A minibinder against 7,8-dihydroneopterin aldolase

The binder covered two adjoining surfaces of 7,8-dihydroneopterin aldolase: the exposed edge of its N-terminal strand, and a stretch of loop and helix bearing aliphatic and tyrosine side chains. The last strand of the 68-residue binder paired with that edge, while its first helix lay across the neighbouring patch.

Target sequence: MLKIELHNLWFHAHHGLYEEEKVLGGNFNMDITLFYQPRGIPNQISDTVDYSAVYALVKNRMTKPEPLLETLVMNICNEILEKFSIAEEITVSIKKTTPPIIGFTGSVSVTYTTNRKAGI

Starting binder: QYTPEQIERMLQILIDFAQEMDGSEVVEELSSERSDELTRRRVRFASGRDVDVELIQEGPLTARITIH

Folding the sequences together gives this model.
Amino acid sequence: MLKIELHNLWFHAHHGLYEEEKVLGGNFNMDITLFYQPRGIPNQISDTVDYSAVYALVKNRMTKPEPLLETLVMNICNEILEKFSIAEEITVSIKKTTPPIIGFTGSVSVTYTTNRKAGI
Amino acid sequence: QYTPEQIERMLQILIDFAQEMDGSEVVEELSSERSDELTRRRVRFASGRDVDVELIQEGPLTARITIH
Repeated sequence: MLKIELHNLWFHAHHGLYEEEKVLGGNFNMDITLFYQPRGIPNQISDTVDYSAVYALVKNRMTKPEPLLETLVMNICNEILEKFSIAEEITVSIKKTTPPIIGFTGSVSVTYTTNRKAGI
Repeated sequence: QYTPEQIERMLQILIDFAQEMDGSEVVEELSSERSDELTRRRVRFASGRDVDVELIQEGPLTARITIH
């Protein structure tokens, strides 16, 4: 198993249930972990998962507002697993860090893991 | 076990991916660390963004890109 990590990805996006979130947006931090079984030692870009293609996929999905963070993260994981057939397991973690709510001093995060053998 | 040459090649693949994600050229190597279990570089892009690329050999090989 080879583990691939993309860490500390920042997005401004309009996810959430509250009108303030839909209008003003917020800041989101994402970490992506992917596992696959290499057939040998990677020597070139085509021997591994295309990190920039994974990034482009998640960047595009983040432009489409989603009411529930749980739905967003599950859809992202499933899209990655569907598009990258070599991937065996995906974990995505999303943290919302800038709610425009008086008195709020924390963050909310959701982490979802899925694999290719789920549902057998 | 990976050879030093294999590790350098995989690290360059990570830098190439980071460049594609950033959209600009590497302009500086800010640091380089190597041990038996870790190879890490921090690079600066023309965009002004710094990125860490890491290969970690603790159990399964981990390839990591961290955007700053």

All structures and effects on binding described here came from computational prediction, and none was measured in a laboratory. Each mutant was made from the running best, initially the starting binder, and compared with it. Mutations always refer to binder positions.

1. Q6F + M21V + T62N + R64N was predicted to destabilize the complex greatly. Binder M21 had rested against target L6, Y51, S52 and Y55, and binder R64 had formed a salt bridge with target E5. Valine's shorter reach and the lost charge may have mattered, but the mutant could not be placed reliably on the target.

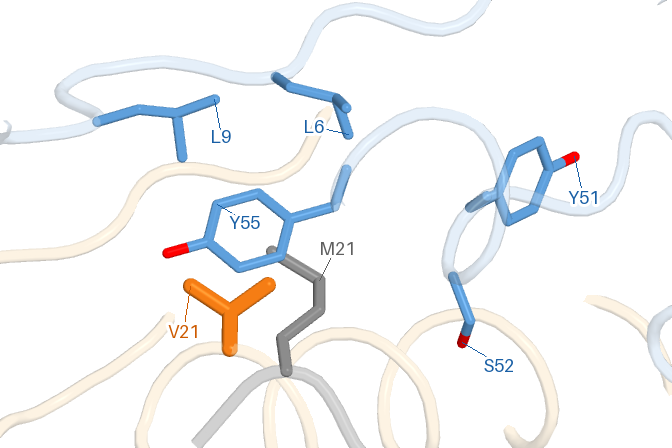
M21V is shown with the old side chain in gray, the new one in orange, and target L6, L9, Y51, S52 and Y55 in blue. These views use one predicted model apiece and draw its polar contacts as dashes; the discussion ignores those that don't recur across predictions.

2. Y2F + M10E had a negative predicted effect. Binder Y2, in the N-terminal loop, had touched target I41, and M10, in the binder's first helix, had touched target P42. Neither replacement held a steady contact. A carboxylate probably suited this nonpolar patch poorly, although its effect was not isolated.

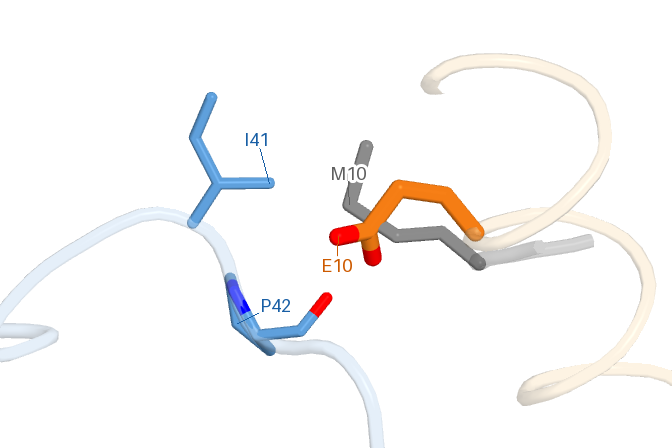
M10E is shown beside target I41 and P42.

3. For T62W + T66H, the predicted effect was strongly negative. On the pairing strand, binder T62 had met target K3 and E5, and binder T66 had met target H7. No dependable binding geometry emerged. Threonine's branched side chain favors extended backbone, so the replacements may have unsettled the strand.

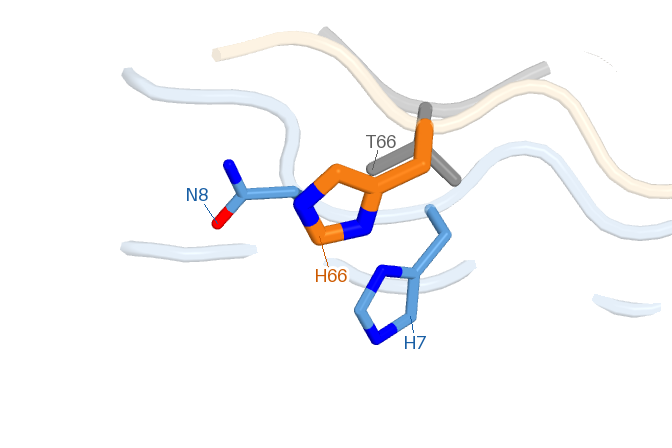
T66H is shown with target H7 and N8.

4. Y2W + M10F was predicted to stabilize the complex and became the running best. Binder W2 reached target P42 as well as I41, while binder F10 kept target P42 and added T48. The backbone of binder A63 also gained a hydrogen bond to target Y51. Larger aromatic surfaces plausibly covered the loop better, though neither mutation could be credited alone.

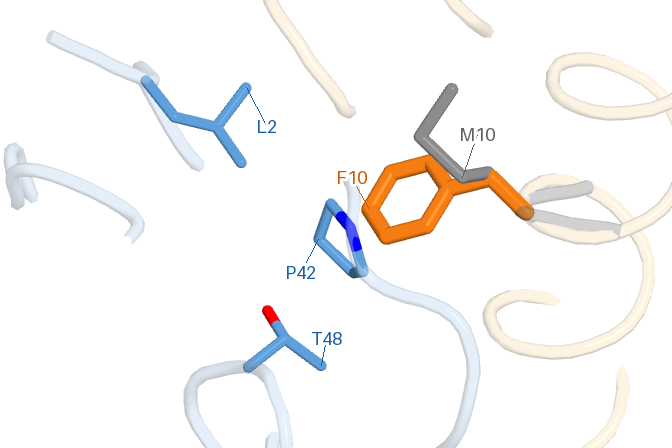
M10F is shown among target L2, P42 and T48.

5. W2F + F10M + F17N + R64K had a large negative predicted effect and left the binder's placement uncertain. Binder F17, in the first helix, had lain against target I45, T48, D50 and Y51. A small, polar asparagine seemed unlikely to fill that space, but the binder also lost aromatic bulk at positions 2 and 10.

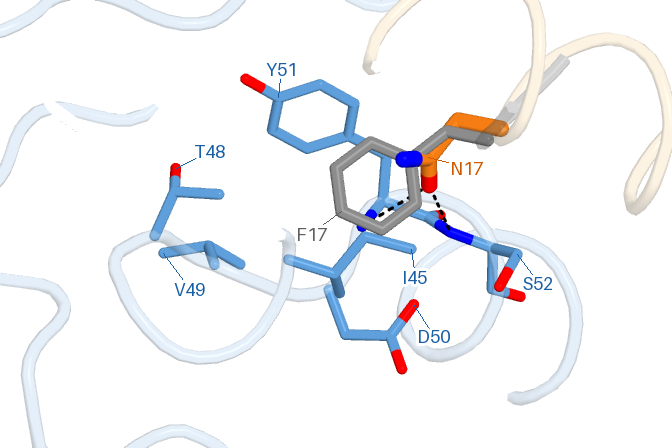
F17N is shown with target I45, T48, D50 and Y51.

6. F17Q + G23D + A63E + H68N was predicted to destabilize the complex severely. No reliable arrangement was found. Binder G23 and H68 had made little or no contact, so likelier causes were the loss of the F17 ring and the new charge at binder position 63, whose backbone had bonded to target K3, E5 and Y51.

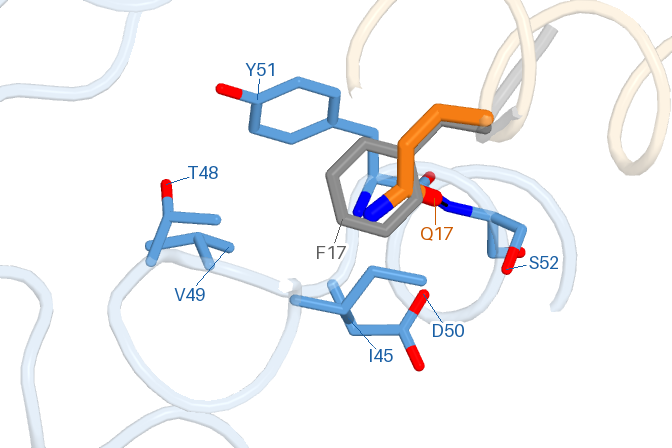
F17Q is shown against target I45, T48, D50 and Y51.

7. I13M + A63S left predicted stability about the same and was not kept. In the helix, binder M13 retained target Q44 but exchanged N43 and I45 for T48. Binder S63 preserved the strand pairing and hydrogen-bonded to target Y51, as the alanine backbone had done. Contacts seemed to have been traded evenly.

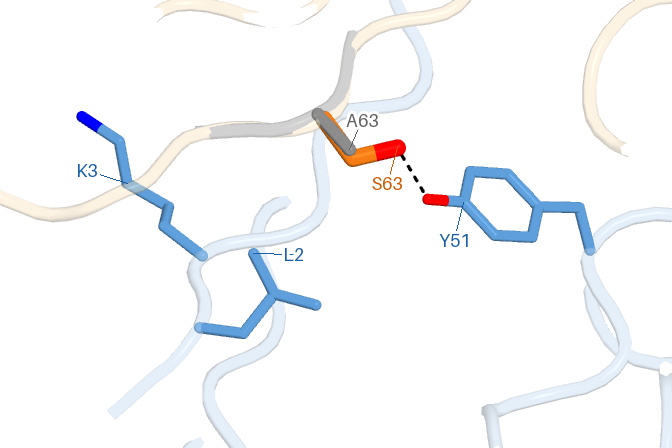
A63S is shown near target L2, K3 and Y51.

8. The predicted effect of L14I + F17W + E20L + I67S was strongly negative. Binder W17 gained target V49 but lost I45, and binder L20 could not make glutamate's hydrogen bond to target S52. The other mutated positions kept their contacts, but binder M21 lost target L6, and binder A63 its bond to target Y51. The bulkier ring may have shifted the helix.

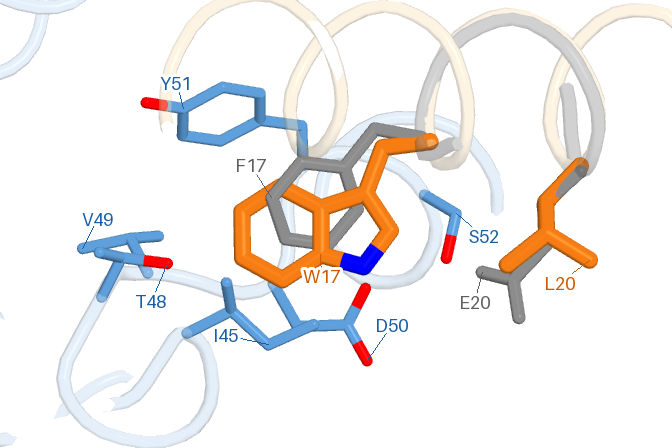
F17W + E20L is shown with target I45, V49, D50, Y51 and S52.

9. F10H + E20D + A63M + T66I was predicted to destabilize the complex. Binder H10 hydrogen-bonded to the backbone of target P42 but lost T48, and the shorter binder D20 scarcely reached target S52. Binder M63 met target L2 but gave up the bond to Y51. Binder F17 left target I45 for L6, S52 and Y55, suggesting a less favorable seating of the helix.

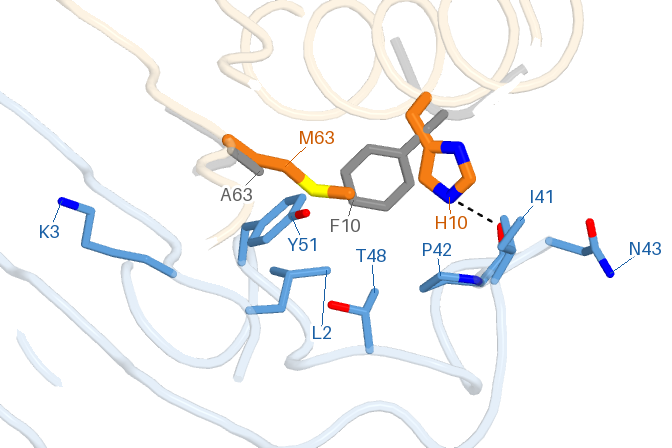
A63M + F10H is shown with target L2, P42, T48 and Y51.

10. I13M + E37G had an essentially neutral predicted effect and was set aside. Binder M13 touched target P42 in place of I45, while binder loop position 37 stayed off the interface. Binder M21 lost target L6, and binder A63 its bond to target Y51, so those losses alone need not have been costly.

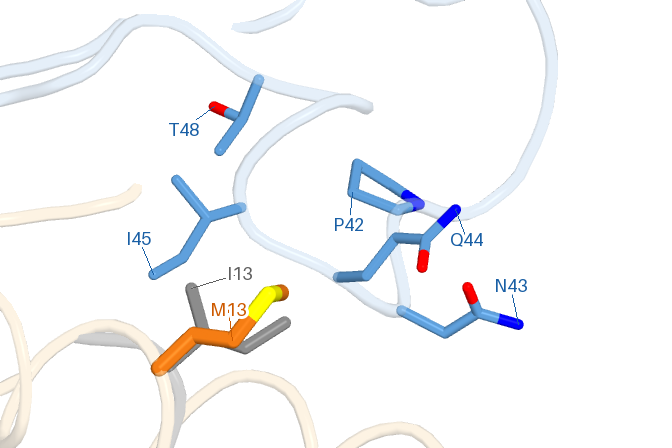
I13M is shown alongside target P42, N43, Q44 and I45.

11. With D16T + E25P, predicted stability was about unchanged, and the running best stood. Binder T16 settled against target I45, which aspartate had only grazed, and binder loop position 25 made no lasting contact before or after. The extra packing brought no evident benefit in this pair.

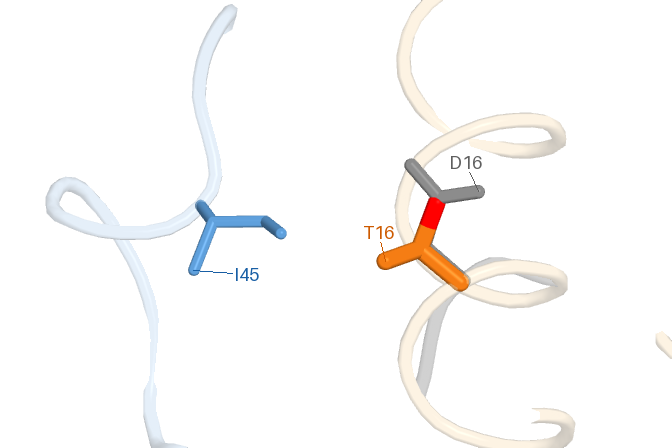
D16T is shown next to target I45.

12. W2I + I13S + I65Y + T66Q was predicted to destabilize the complex greatly, and its contacts could not be assigned. Binder I65 had paired with target E5 and H7 while its side chain nestled against L6 and Y51. Tyrosine may have crowded that site, and smaller residues at binder positions 2 and 13 offered the target loop less cover.

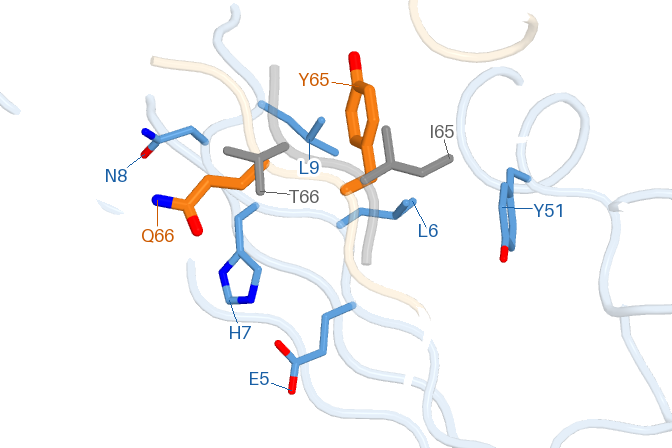
I65Y + T66Q is shown with target E5, L6, H7 and Y51.

13. Q6V + L61Y + A63F + R64Y gave a strongly negative predicted effect, with no trustworthy placement. Binder L61 and A63 had paired with the target strand around K3, and binder R64 had met the charge of target E5. Clustered aromatic rings may have obstructed the pairing, and tyrosine could not supply the salt bridge.

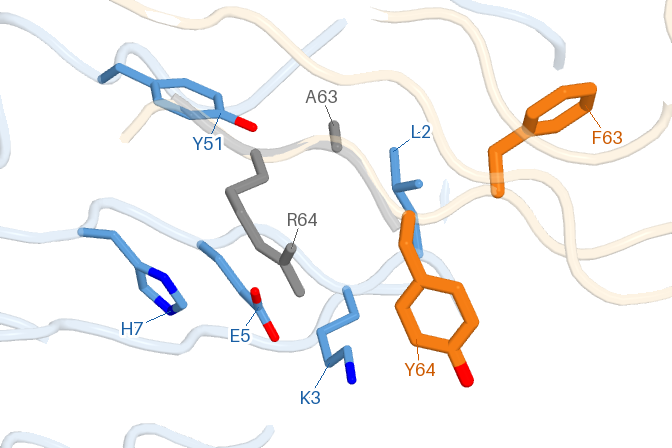
A63F + R64Y is overlaid on the earlier design's pose, beside target L2, K3, E5, H7 and Y51.

14. I13M + Q57L + A63S + H68Q had a positive predicted effect, and all four mutations entered the running best. Binder M13 traded target N43 for T48, and binder S63 hydrogen-bonded to target Y51, but that pair had been neutral in mutant 7. Like their predecessors, binder L57 made no steady contact and binder Q68 only brushed target N8. The contacts did not explain the gain.

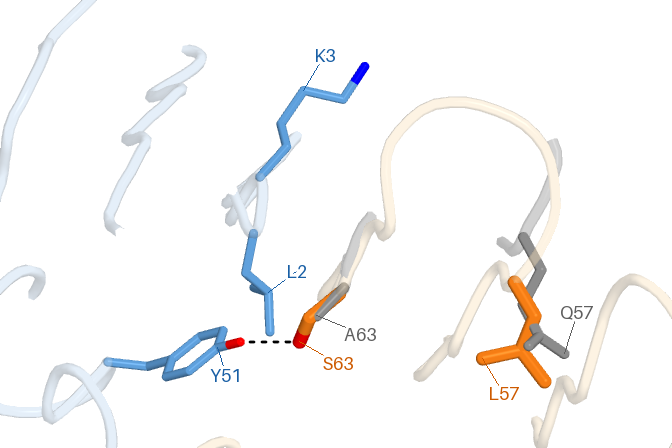
A63S + Q57L is shown with target L2, K3 and Y51.

15. T3S + S32A made no appreciable difference to predicted stability and was not carried forward. Neither position, in the binder's N-terminal loop and first strand respectively, engaged the target before or after, which probably explained the tolerance.

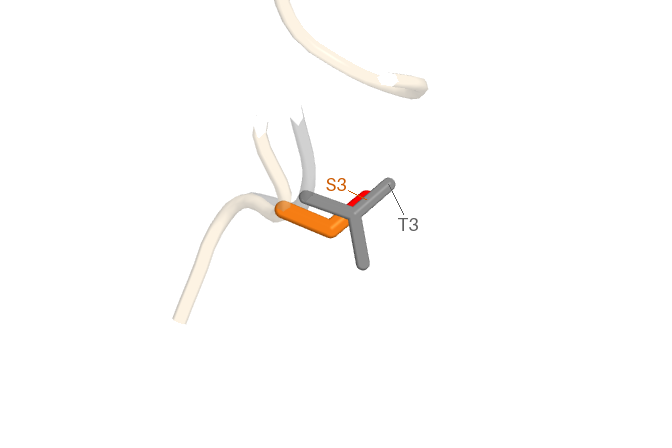
T3S is shown with no target residue near enough to draw.

16. W2M + R64Y was predicted to destabilize the complex sharply, leaving no well-defined binding mode. The mutations removed the indole that had covered target I41 and P42 and the arginine that had met target E5 and H7. Either loss could have been responsible.

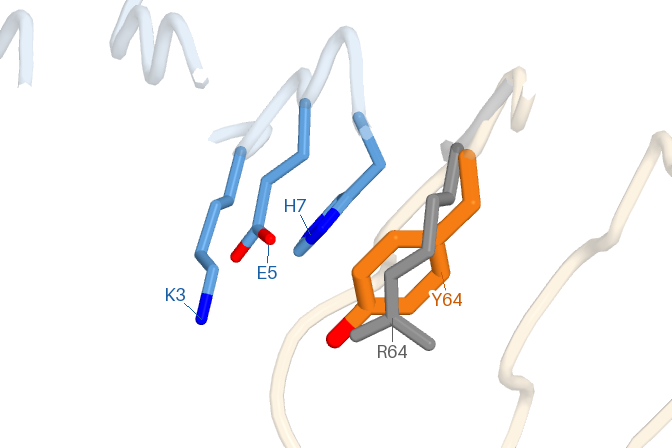
R64Y is shown opposite target K3, E5 and H7.

17. D16T + I67F was predicted to stabilize the complex and became the running best. At the end of the pairing strand, binder F67 kept the backbone bonds to target H7 and N8 and added packing against L9. Binder T16 only skimmed target I45. Since D16T had been part of neutral mutant 11, the ring's hydrophobic contact was the likelier cause, though it was never isolated.

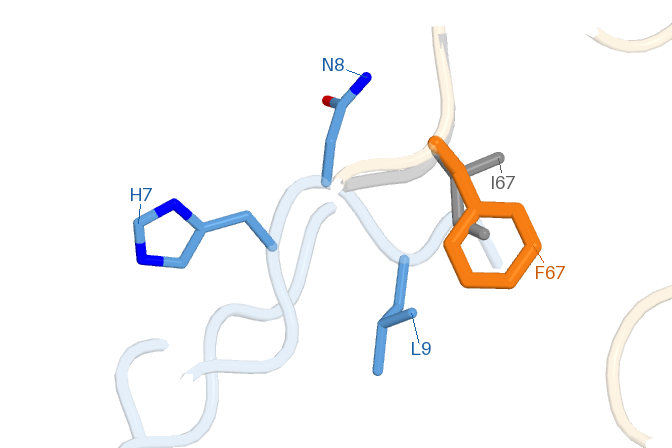
I67F is shown with target H7, N8 and L9.

18. For W2Y + F10M + T16D + F67I, the predicted effect was strongly negative. Binder Y2 held target I41 but not P42, binder M10 hardly reached that loop, and binder I67 lost target L9. This reversed mutants 4 and 17 together, supporting the inference that aromatic packing on the loop and strand was useful.

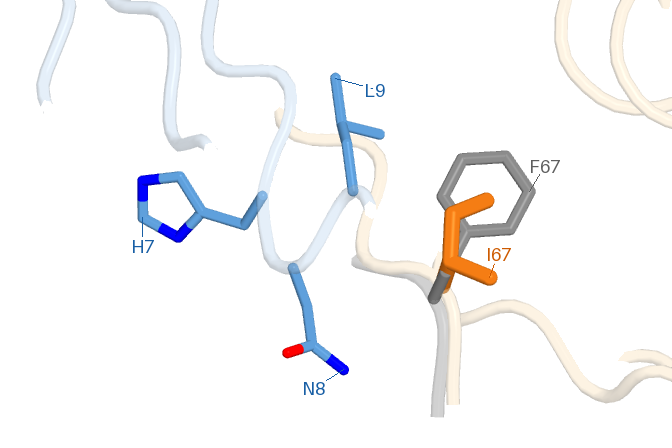
F67I is shown with target H7, N8 and L9.

The best design overall was mutant 17, which carried Y2W + M10F + I13M + D16T + Q57L + A63S + I67F + H68Q. It was predicted to form a far more stable complex than the starting binder, with a confidently modelled interface.

Final binder: QWTPEQIERFLQMLITFAQEMDGSEVVEELSSERSDELTRRRVRFASGRDVDVELILEGPLTSRITFQ

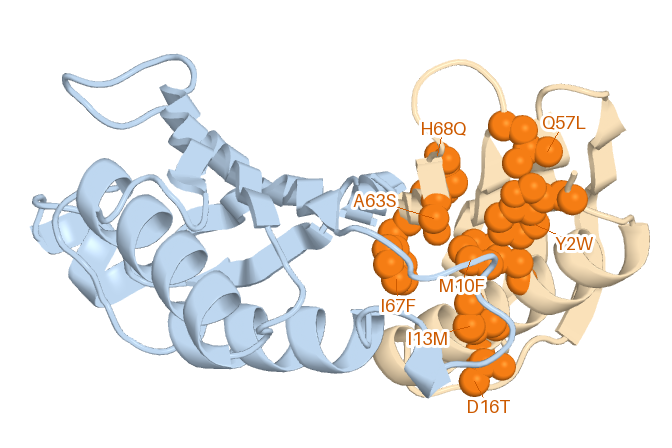
The final complex is shown with the target in pale blue, the binder in pale orange, and side chains that differ from the start as orange spheres.

Against this target, the predictions favored a binder whose residues 61 to 67 paired with the backbone of target K3 to N8. Along that strand, they favored alanine or serine at 63, arginine at 64 opposite target E5, isoleucine at 65 against target L6 and Y51, and phenylalanine at 67 reaching target L9. Elsewhere they favored large aromatics at binder positions 2 and 10 over the target's I41 and P42, binder F17 and M21 around target Y51, and binder E20 bonded to target S52. Binder position 13 accepted isoleucine or methionine.

The predictions disfavored mutants with polar residues at binder positions 10 or 17, tryptophan at 17, smaller residues at 2, aromatic bulk from 61 to 66, or loss of R64. Because these changes always came with others, each preference remained an inference from combined mutations.